The target is thermostable hemolysin from Streptomyces.

Target sequence: MEIAIVQSGTPEYQEARTFAQHAYRKAYGATTAPSPDRFVTVREAPGGPIAACAGLTGPGSRGFFSENYLGAPVERVLASVVEAAPERDEVVEVGPLAGSGGAGGELIRLLPIIAWCQGKRFILATVTDKVERSMAGAGVPFLPLRQATTHWMDEVTRADWGTYYDRSPTTGVVPLDSIGRLINSLTGRYNFVELAVRTLVGTAQEVSGAHA

Starting nanobody, numbered sequentially along its chain: EVQLVESGGGLVQPGGSLRLSCAASGFTFSDYGMSWVRQAPGKGLEWIGRIRTDGSTKYNPSLKSLVTISRDNSKNTLYLQMNSLRAEDTATYYCARVFTYRDLRNLPPGYPLYWGQGTTVTVSS

Folding the sequences together gives this model.
């Protein structure tokens, strides 16, 4: 199984984007055009087809897509429900999320690890009821904040999502403070440091030091 | 099952006062800080303030003079007192449980939604 982080502007990014669009079309009849900063891809074999992928988006001038459901910046919503609210750069948004079976399950387990290694305290995500159940089955904690509703969307944009909102999507966060329990439960033999992941044109052997 | 139920909303005239309540069940209320948030029609969520287990409070600076948060642990109830109400205070008001760093480190998978259903306050003549 091959895992990669792929950057915007590469053929691998466009492959992942197309995979996610196809998965959303098949599942929801959706015609969305996702543009995350990067994708995480899972392939069953090196050089094989993508079996699962997820978009990763950092804070930027356009904000996080899921903040449309929250109606406020995520760090300000979190100040309402966590004692030590994050800085905005301590949040990463996951979306779209596409894939099935074993590859989808691996992706759900790996995304918190990747985000934690990049110094994040929270993943912001909007997840369907099925994905939320898969996260629970994988031992990935999720703090729901608000049901994802469409009142902010115009008719054209809403139509692009097909039946997606029939899946009861919920916007919330994965608190990465809990990641140590998952990691320790696996083996207890590994110390996790910053995970340096390169594009497919780089080497997977480059590893950076730990963050606090 | 964790439940938070807000009540005490309704129609009130400008300049009036109102006390909202949040009844908590399904968890040990005295072990958690609590917060109030609101959402005006067509607007985003606005944090009002929080109260810790020891009764200490912190408020949104823009609302600090207008609101008081209190709790009664013997009744598992959180309160929001609002005074000198204005039309812009028309909103749905929600209570929420506050999580410490230790709580987040130990959060179990599949945790339920912590936001109440809300109670609506309308400030109008």
């Amino acid at each position: 199984m091959e895992i990669a982080i792929v950057q915007s502007g590469t053929p691998e990014y466009q492959e992942a984007r197309t995979f996610a669009q196809h998965a959303y079309r098949k599942a929801y009849g959706a015609t969305t055009a996702p543009s995350p900063d990067r994708f995480v891809t899972v392939r069953e074999a090196p050089g094989g087809p993508i079996a699962a992928c997820a978009g990763l988006t950092g804070p930027g001038s356009r904000g996080f897509f899921s903040e449309n459901y929250l109606g406020a910046p995520v760090e300000r919503v979190l100040a309402s429900v966590v004692e030590a609210a994050p800085e905005r750069d301590e949040v990463v948004e996951v979306g779209p999320l596409a894939g099935s079976g074993g590859a989808g399950g691996e992706l759900i387990r790996l995304l918190p690890i990747i985000a934690w290694c990049q110094g994040k305290r929270f993943i912001l995500a909007t997840v369907t009821d099925k994905v939320e159940r898969s996260m629970a089955g994988a031992g990935v904690p999720f703090l729901p904040l608000r049901q994802a509703t469409t009142h902010w969307m115009d008719e054209v944009t809403r139509a692009d999502w097909g039946t997606y909102y029939d899946r009861s999507p919920t916007t919330g966060v994965v608190p990465l403070d809990s990641i140590g329990r998952l990691i320790n439960s696996l083996t207890g033999r590994y110390n996790f440091v910053e995970l340096a992941v390169r594009t497919l044109v780089g080497t997977a052997q480059e590893v950076s030091g730990a963050h606090a | 099952e964790v439940q938070l139920v807000e009540s005490g909303g309704g129609l009130v005239q400008p300049g009036g006062s109102l006390r909202l309540s949040c009844a908590a069940s399904g968890f040990t209320f005295s072990d958690y800080g609590m917060s109030w948030v609101r959402q005006a029609p067509g607007k985003g969520l606005e944090w009002i303030g929080r109260i810790r287990t020891d009764g200490s409070t912190k408020y949104n600076p823009s609302l600090k003079s207008l609101v008081t948060i209190s709790r009664d642990n013997s009744k598992n109830t959180l309160y929001l007192q609002m005074n000198s109400l204005r039309a812009e205070d028309t909103a749905t008001y929600y209570c929420a449980r506050v999580f410490t760093y230790r709580d987040l480190r130990n959060l179990p998978p599949g945790y339920p939604l912590y936001w109440g259903q809300g109670t609506t306050v309308t400030v109008s003549s």

All structures and binding outcomes here come from computation rather than measurement.

Q: With the starting nanobody as the baseline, what happens on changing Val98 to Leu and Phe99 to Tyr in its CDR3 loop?

A: The pair is predicted to be harmful, so the baseline stays. Binder Val98 rests against target Val81, Val82 and Glu83, where a helix gives way to a loop. Binder Phe99 forms backbone hydrogen bonds with target Val81 and Glu83 and contacts Leu143. The candidate cannot be placed reliably on the target, so contacts cannot show which replacement is responsible.

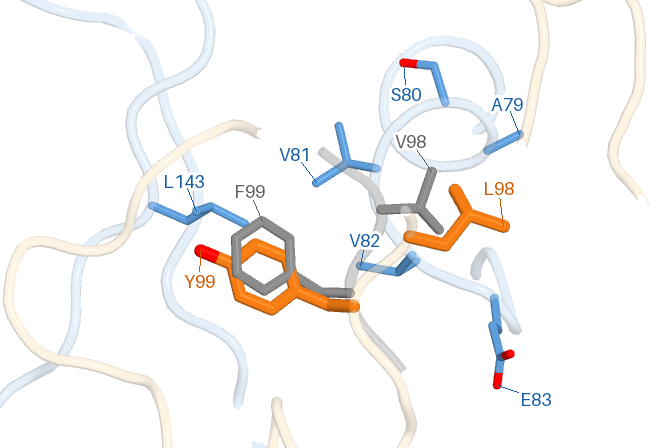
Val98 to Leu and Phe99 to Tyr near target Val81, Val82, Glu83 and Leu143, with old side chains gray, new ones orange and target residues blue. Here and below, any dashes link polar atoms that lie close in one sampled model; a bond that most other predictions lack is treated as absent in the text.

Q: How do Val98 to Ile and Gly110 to Val, both in CDR3, fare together?

A: They are predicted to be very harmful and are dropped. Binder Gly110 only grazes target Ala136 in the baseline, and the candidate yields no dependable complex. Isoleucine might fit poorly by target Val81, or valine might restrict a loop shape that glycine allows, but neither effect is isolated.

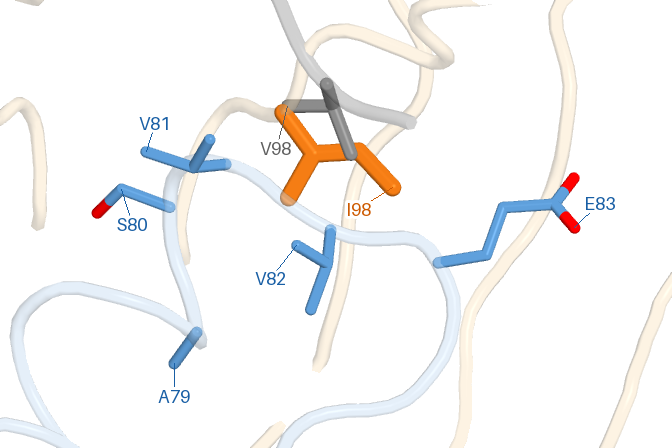
Val98 to Ile beside target Ala79 through Glu83.

Q: What does Asn106 to Tyr do in CDR3?

A: This replacement is predicted to be very harmful, and asparagine stays. Binder Asn106 has a backbone hydrogen bond with Arg181, in a target helix. Although tyrosine could in principle keep such a bond, the candidate's position is uncertain. The large ring may crowd the site or reshape the loop.

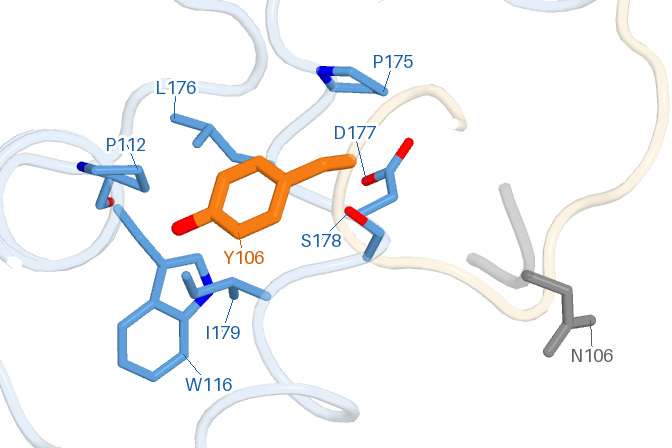
Asn106 to Tyr, overlaid on the baseline's pose, near target Pro175, Asp177 and Ser178.

Q: What if Val98 to Leu comes with Tyr101 to Arg, also in CDR3?

A: The combination is predicted to be helpful and becomes the baseline. Binder Leu98 keeps valine's contacts and also reaches target Ser80, as suits a longer side chain. Binder Tyr101 lies against target Asp177, whereas Arg101 sits close to the like charge of target Arg121, which hardly explains a gain.

Elsewhere, the binder framework adds a backbone hydrogen bond from Leu45 to target Leu70 and a contact from Trp47 to target Ala79. Binder Arg52 loses its salt bridge to target Glu83, and binder Tyr114 leaves target Leu143. Fuller packing is a plausible reason for the gain, but neither replacement earns sole credit.

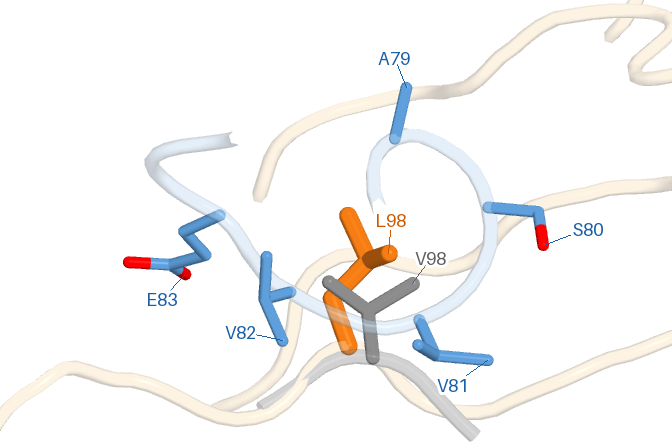
Val98 to Leu alongside target Ser80, Val81, Val82 and Glu83.

Q: How does the CDR3 replacement Pro109 to Val compare with this baseline?

A: It is predicted to be helpful and is carried forward. Like proline, binder Val109 meets target Ala136, in a helix, and Gly139, in a loop. New contacts appear farther along, from binder Leu113 to target Arg146 and from binder Tyr114 to target Val81. Valine may preserve a small nonpolar contact while freeing the backbone from proline's ring.

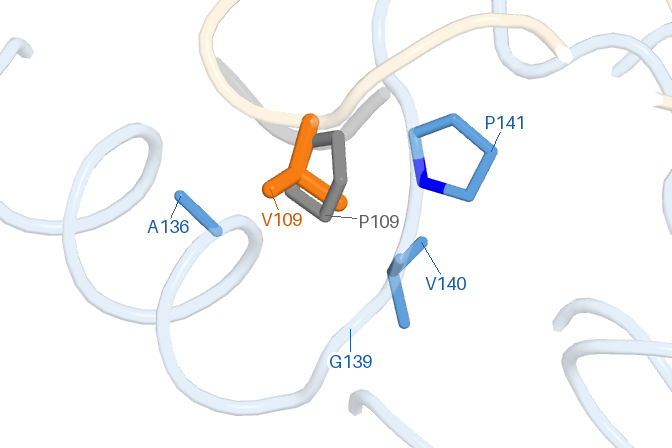
Pro109 to Val next to target Ala136 and Gly139.

Q: What follows from Leu98 to Met with Gly110 to Trp?

A: This pairing is predicted to be very harmful and is set aside. Binder Met98 touches the same residues as leucine, while Trp110 hydrogen-bonds to target Glu132 and lies against it and Pro144. However, binder Leu107 and Tyr111 both lose target Leu143, and binder Leu113 loses target Arg146. The bulky indole may make its contacts at its neighbors' expense, though methionine could also contribute.

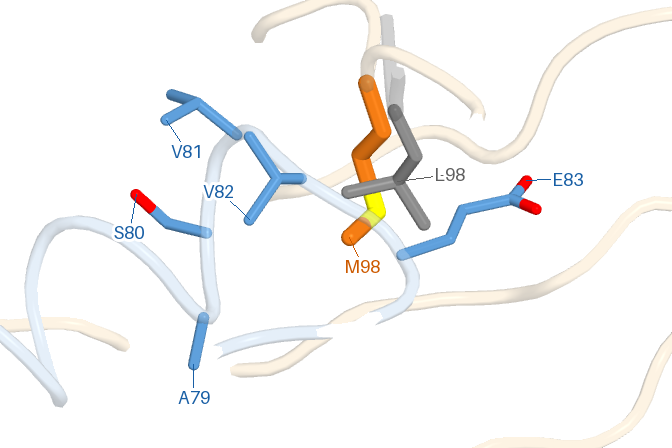
Leu98 to Met with target Ala79 through Glu83.

Q: What is the effect of Phe99 to Tyr plus Arg101 to Leu?

A: The two are predicted to be very harmful, leaving the baseline unchanged. One adds a hydroxyl to a ring lying among target Val81, Val82 and Leu143, and the other removes a positive charge near target Arg121. Any relief from repulsion appears insufficient, but there is no trustworthy complex to inspect.

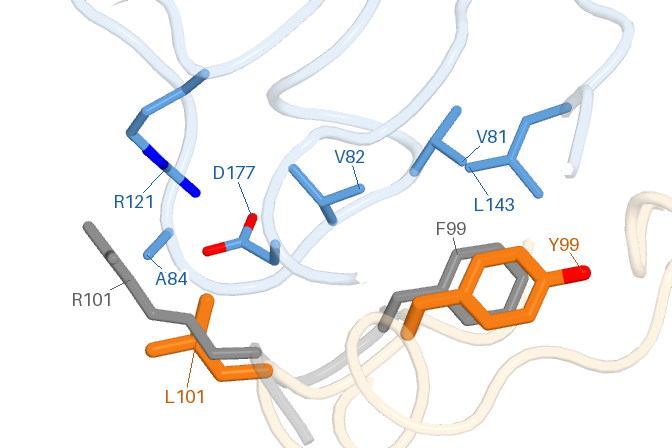
Phe99 to Tyr and Arg101 to Leu among target Val81, Val82, Arg121, Leu143 and Asp177.

Q: How does a candidate with Phe99 to Leu and Val109 to Tyr rank?

A: These replacements are predicted to be harmful, and neither is kept. Binder Leu99 retains the backbone bonds but no longer presses against target Val81, while binder Tyr109 keeps target Ala136 and loses Gly139. Binder Leu107 and Tyr111 leave target Leu143, and binder Leu113 trades target Pro144 for Val81 and Leu143. Leucine may fill the nonpolar patch less well than phenylalanine, although the second replacement clouds that reading.

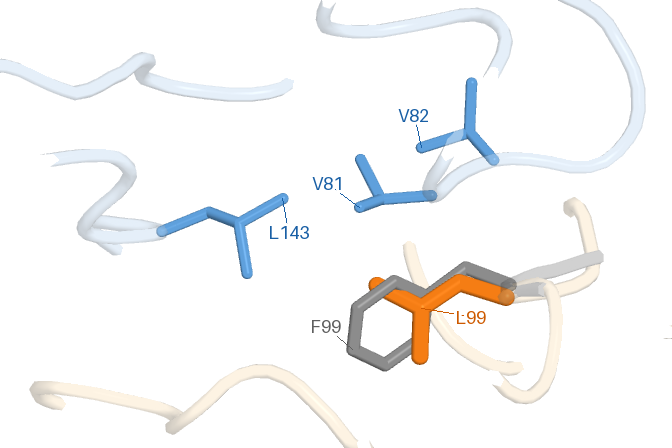
Phe99 to Leu by target Val81, Val82 and Leu143.

Q: What about Phe99 to Tyr alone?

A: By itself it is predicted to be very harmful, so phenylalanine remains. Binder Tyr99 keeps the same backbone bonds and neighbors, yet binder Leu107 and Tyr111 lose target Leu143, and binder Leu113 loses target Arg146. The only chemical difference is a hydroxyl, which probably sits badly in this nonpolar patch and disturbs the packing around it.

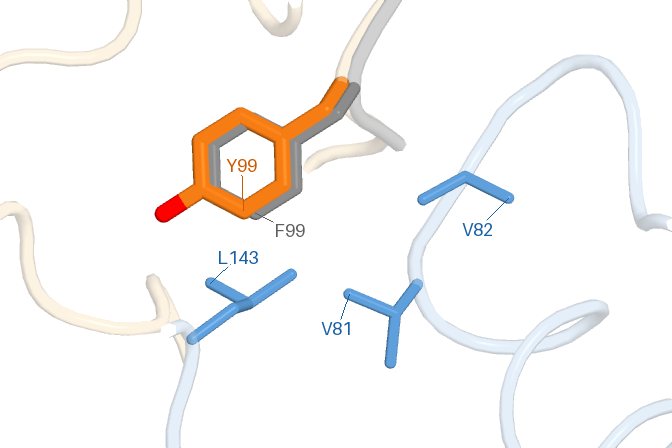
Phe99 to Tyr facing target Val81, Val82 and Leu143.

Q: What comes of Arg97 to Met and Tyr111 to Thr in CDR3?

A: Together they are predicted to be helpful, and both enter the baseline. Binder residue 97 only brushes target Val81 in either form. Binder Tyr111 leans on target Leu143, whereas the smaller Thr111 skims Phe142, Leu143 and Pro144. Binder Leu113 now reaches target Val81 and Leu143 and gives up Arg146.

The gain comes despite binder Arg105 losing a backbone hydrogen bond with target Arg181 and binder Tyr114 leaving target Val81. Removing the ring may make room for Leu113, or removing the charge at 97 may help. This candidate cannot separate the two.

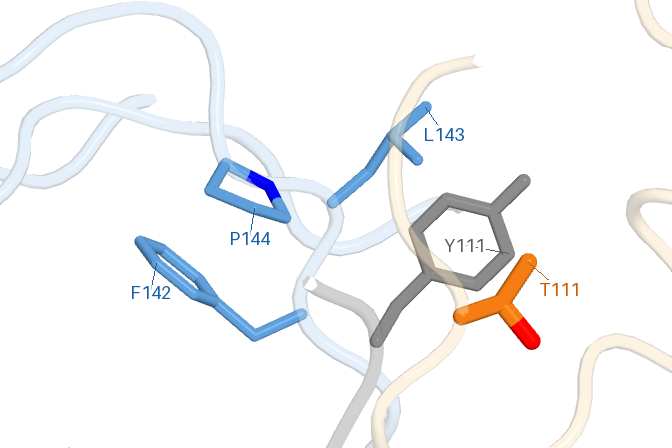
Tyr111 to Thr beside target Phe142, Leu143 and Pro144.

Q: On this baseline, how do Phe99 to Tyr and Arg101 to Leu fare?

A: They are predicted to be harmful and are not adopted. In the baseline, binder Arg101 now lies against target Arg121 and Asp177 and forms a salt bridge with the aspartate. Leu101 scarcely reaches either, while binder Tyr99 keeps phenylalanine's contacts. The loss of a polar partner for target Asp177 and the added hydroxyl may both matter.

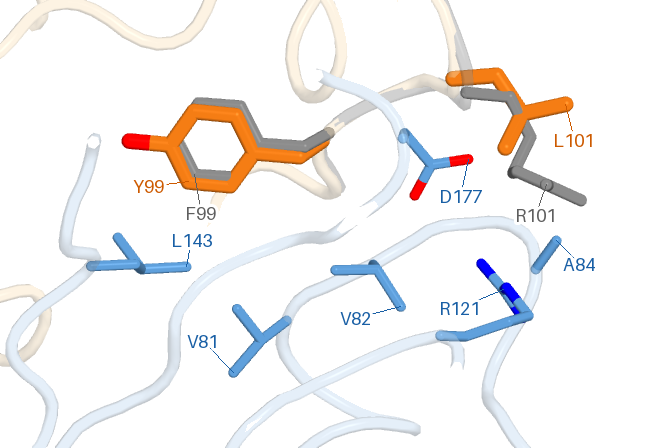
Phe99 to Tyr and Arg101 to Leu near target Val82, Arg121, Leu143 and Asp177.

Q: What happens with Phe99 to Val and, farther along CDR3, Leu104 to Ile?

A: The change is predicted to be very harmful, and the baseline holds. Binder Leu104 nestles among target Val82, Phe122, Pro175 and Asp177, sharing Val82 with binder Phe99. No reliable arrangement emerges for the candidate. Both new side chains branch next to the backbone, and valine is much smaller than phenylalanine, suggesting that shape matters as well as hydrophobicity.

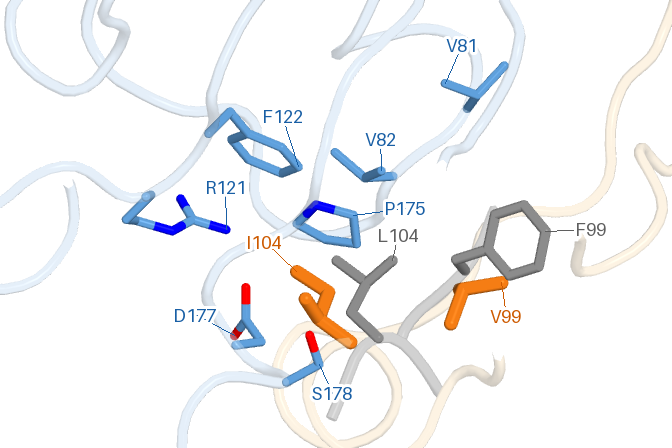
Phe99 to Val and Leu104 to Ile, superimposed on the baseline's pose, with target Val81, Val82, Phe122, Pro175 and Asp177.

Q: Where do Arg101 to Asn and Val109 to Tyr leave the design?

A: The pair is predicted to be harmless, ranking about level with the baseline, which is retained. Binder Asn101 gives up arginine's contacts with target Arg121 and Asp177 but has a backbone hydrogen bond with target Glu83. Binder Tyr109 keeps only target Ala136, and binder Trp115 gains target Val81. The salt bridge thus seems dispensable here, perhaps because gains offset losses.

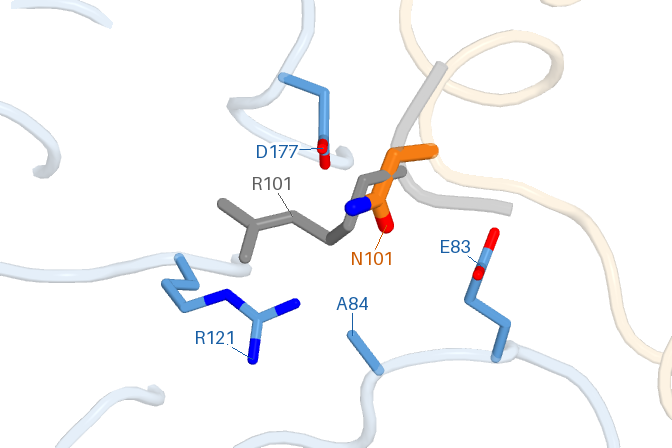
Arg101 to Asn amid target Glu83, Ala84, Arg121 and Asp177.

Q: What does Arg101 to Leu do on its own?

A: It is predicted to be very harmful, so arginine stays. Binder Leu101 touches target Asp177 but cannot pair with its charge. Binder Ser35 and Trp47 lose their packing against the target helix around Ser80, although binder Trp115 gains contacts there and Arg52 regains its salt bridge to target Glu83. The charged surroundings of position 101 probably suit a polar residue better. The contacts do not clearly explain why the penalty is smaller when Phe99 to Tyr is also present.

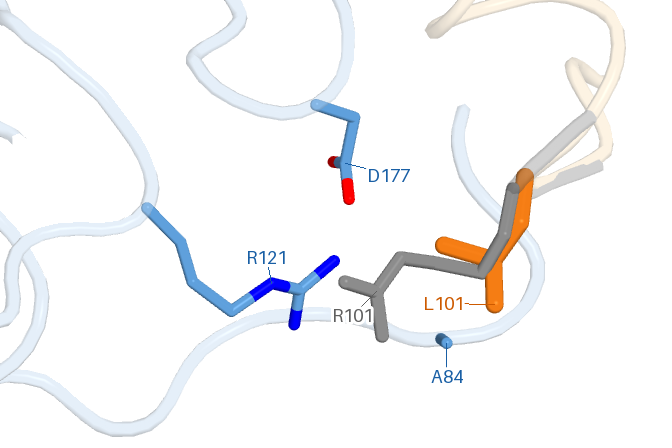
Arg101 to Leu near target Ala84, Arg121 and Asp177.

Q: How does the binder respond to Leu98 to His with Thr111 to Val?

A: These are predicted to be very harmful and are discarded. Histidine puts a polar ring where binder Leu98 spans target Ser80 through Glu83, and valine removes a hydroxyl near the target strand bearing Leu143. Disrupted packing at 98 is a reasonable guess, but the modelled complex is too uncertain to confirm it.

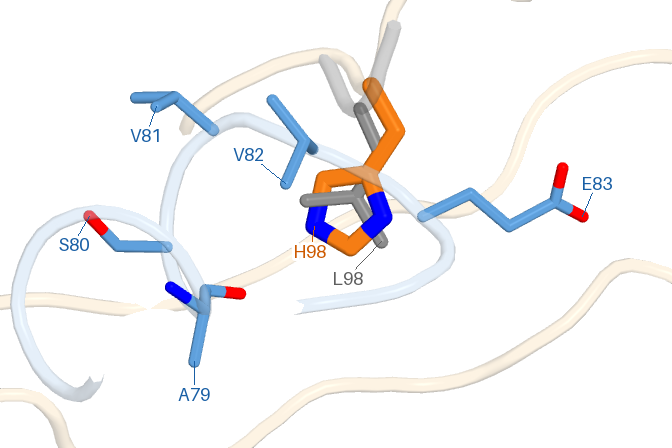
Leu98 to His, placed on the baseline's pose, beside target Ala79 through Glu83.

Q: What results from Ser35 to Asp in CDR1 and Thr100 to Pro in CDR3?

A: This combination is predicted to be very harmful, and the baseline stands. Binder Ser35 hydrogen-bonds to the backbone of target Ser80, while binder Thr100 lightly touches target Glu83. The candidate has no convincing placement. Aspartate normally cannot donate a side-chain hydrogen bond as serine can, and proline may distort the backbone beside binder Phe99, so either could be responsible.

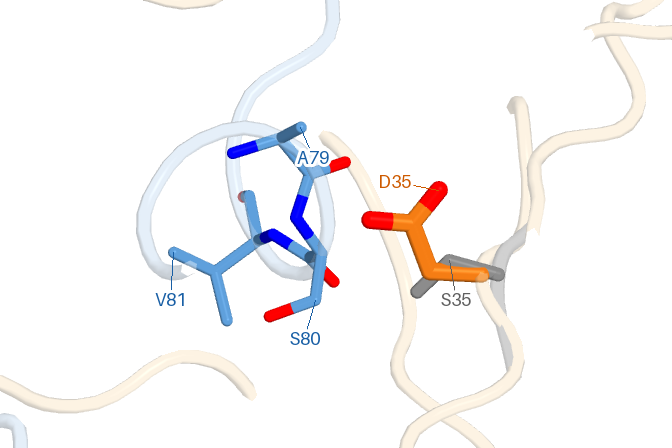
Ser35 to Asp, overlaid on the baseline's pose, by target Ala79, Ser80 and Val81.

The best design overall carries Arg97 to Met, Val98 to Leu, Tyr101 to Arg, Pro109 to Val and Tyr111 to Thr. It ranks far above the start in predicted binding, with a confidently modelled interface.

Its sequence: EVQLVESGGGLVQPGGSLRLSCAASGFTFSDYGMSWVRQAPGKGLEWIGRIRTDGSTKYNPSLKSLVTISRDNSKNTLYLQMNSLRAEDTATYYCAMLFTRRDLRNLPVGTPLYWGQGTTVTVSS

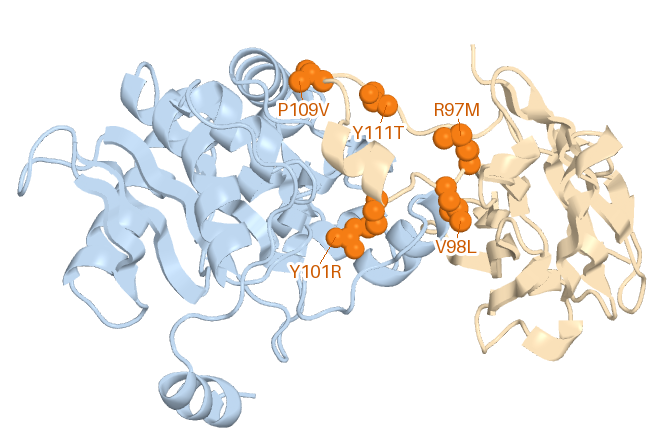
The whole final complex, with the target pale blue, the binder pale orange and side chains that differ from the start as orange spheres.

Against this target, the predictions favor a CDR3 that combines backbone hydrogen bonds with closely fitted nonpolar side chains. Binder Leu98 covers target Ser80 through Glu83, and binder Phe99 bonds to that stretch while touching target Val82 and Leu143. Binder Leu104 meets target Phe122 and Pro175, binder Leu107 meets target Pro141, and binder Leu113 spans target Val81 and the strand from Leu143 to Leu145. Valine is preferred to proline at binder position 109, and Met97 and Thr111 are favored as a pair.

Around this core, the predictions favor a polar residue at binder position 101, either arginine or, alongside Tyr109, asparagine. The best design also keeps the backbone hydrogen bonds linking binder Asn106 and Leu107 to target Arg181, and binder Leu45 to target Leu70, with binder Ser35 and Trp47 against target Ser80.

The clearest things to avoid in the binder are tyrosine at 99 or 106 and leucine at 101, each predicted to be very harmful alone. Smaller residues at 99, larger ones at 110, isoleucine, methionine or histidine at 98, isoleucine at 104, valine at 111, aspartate at 35 and proline at 100 also appear in lower-ranked candidates, but only in pairs, so their individual effects remain uncertain.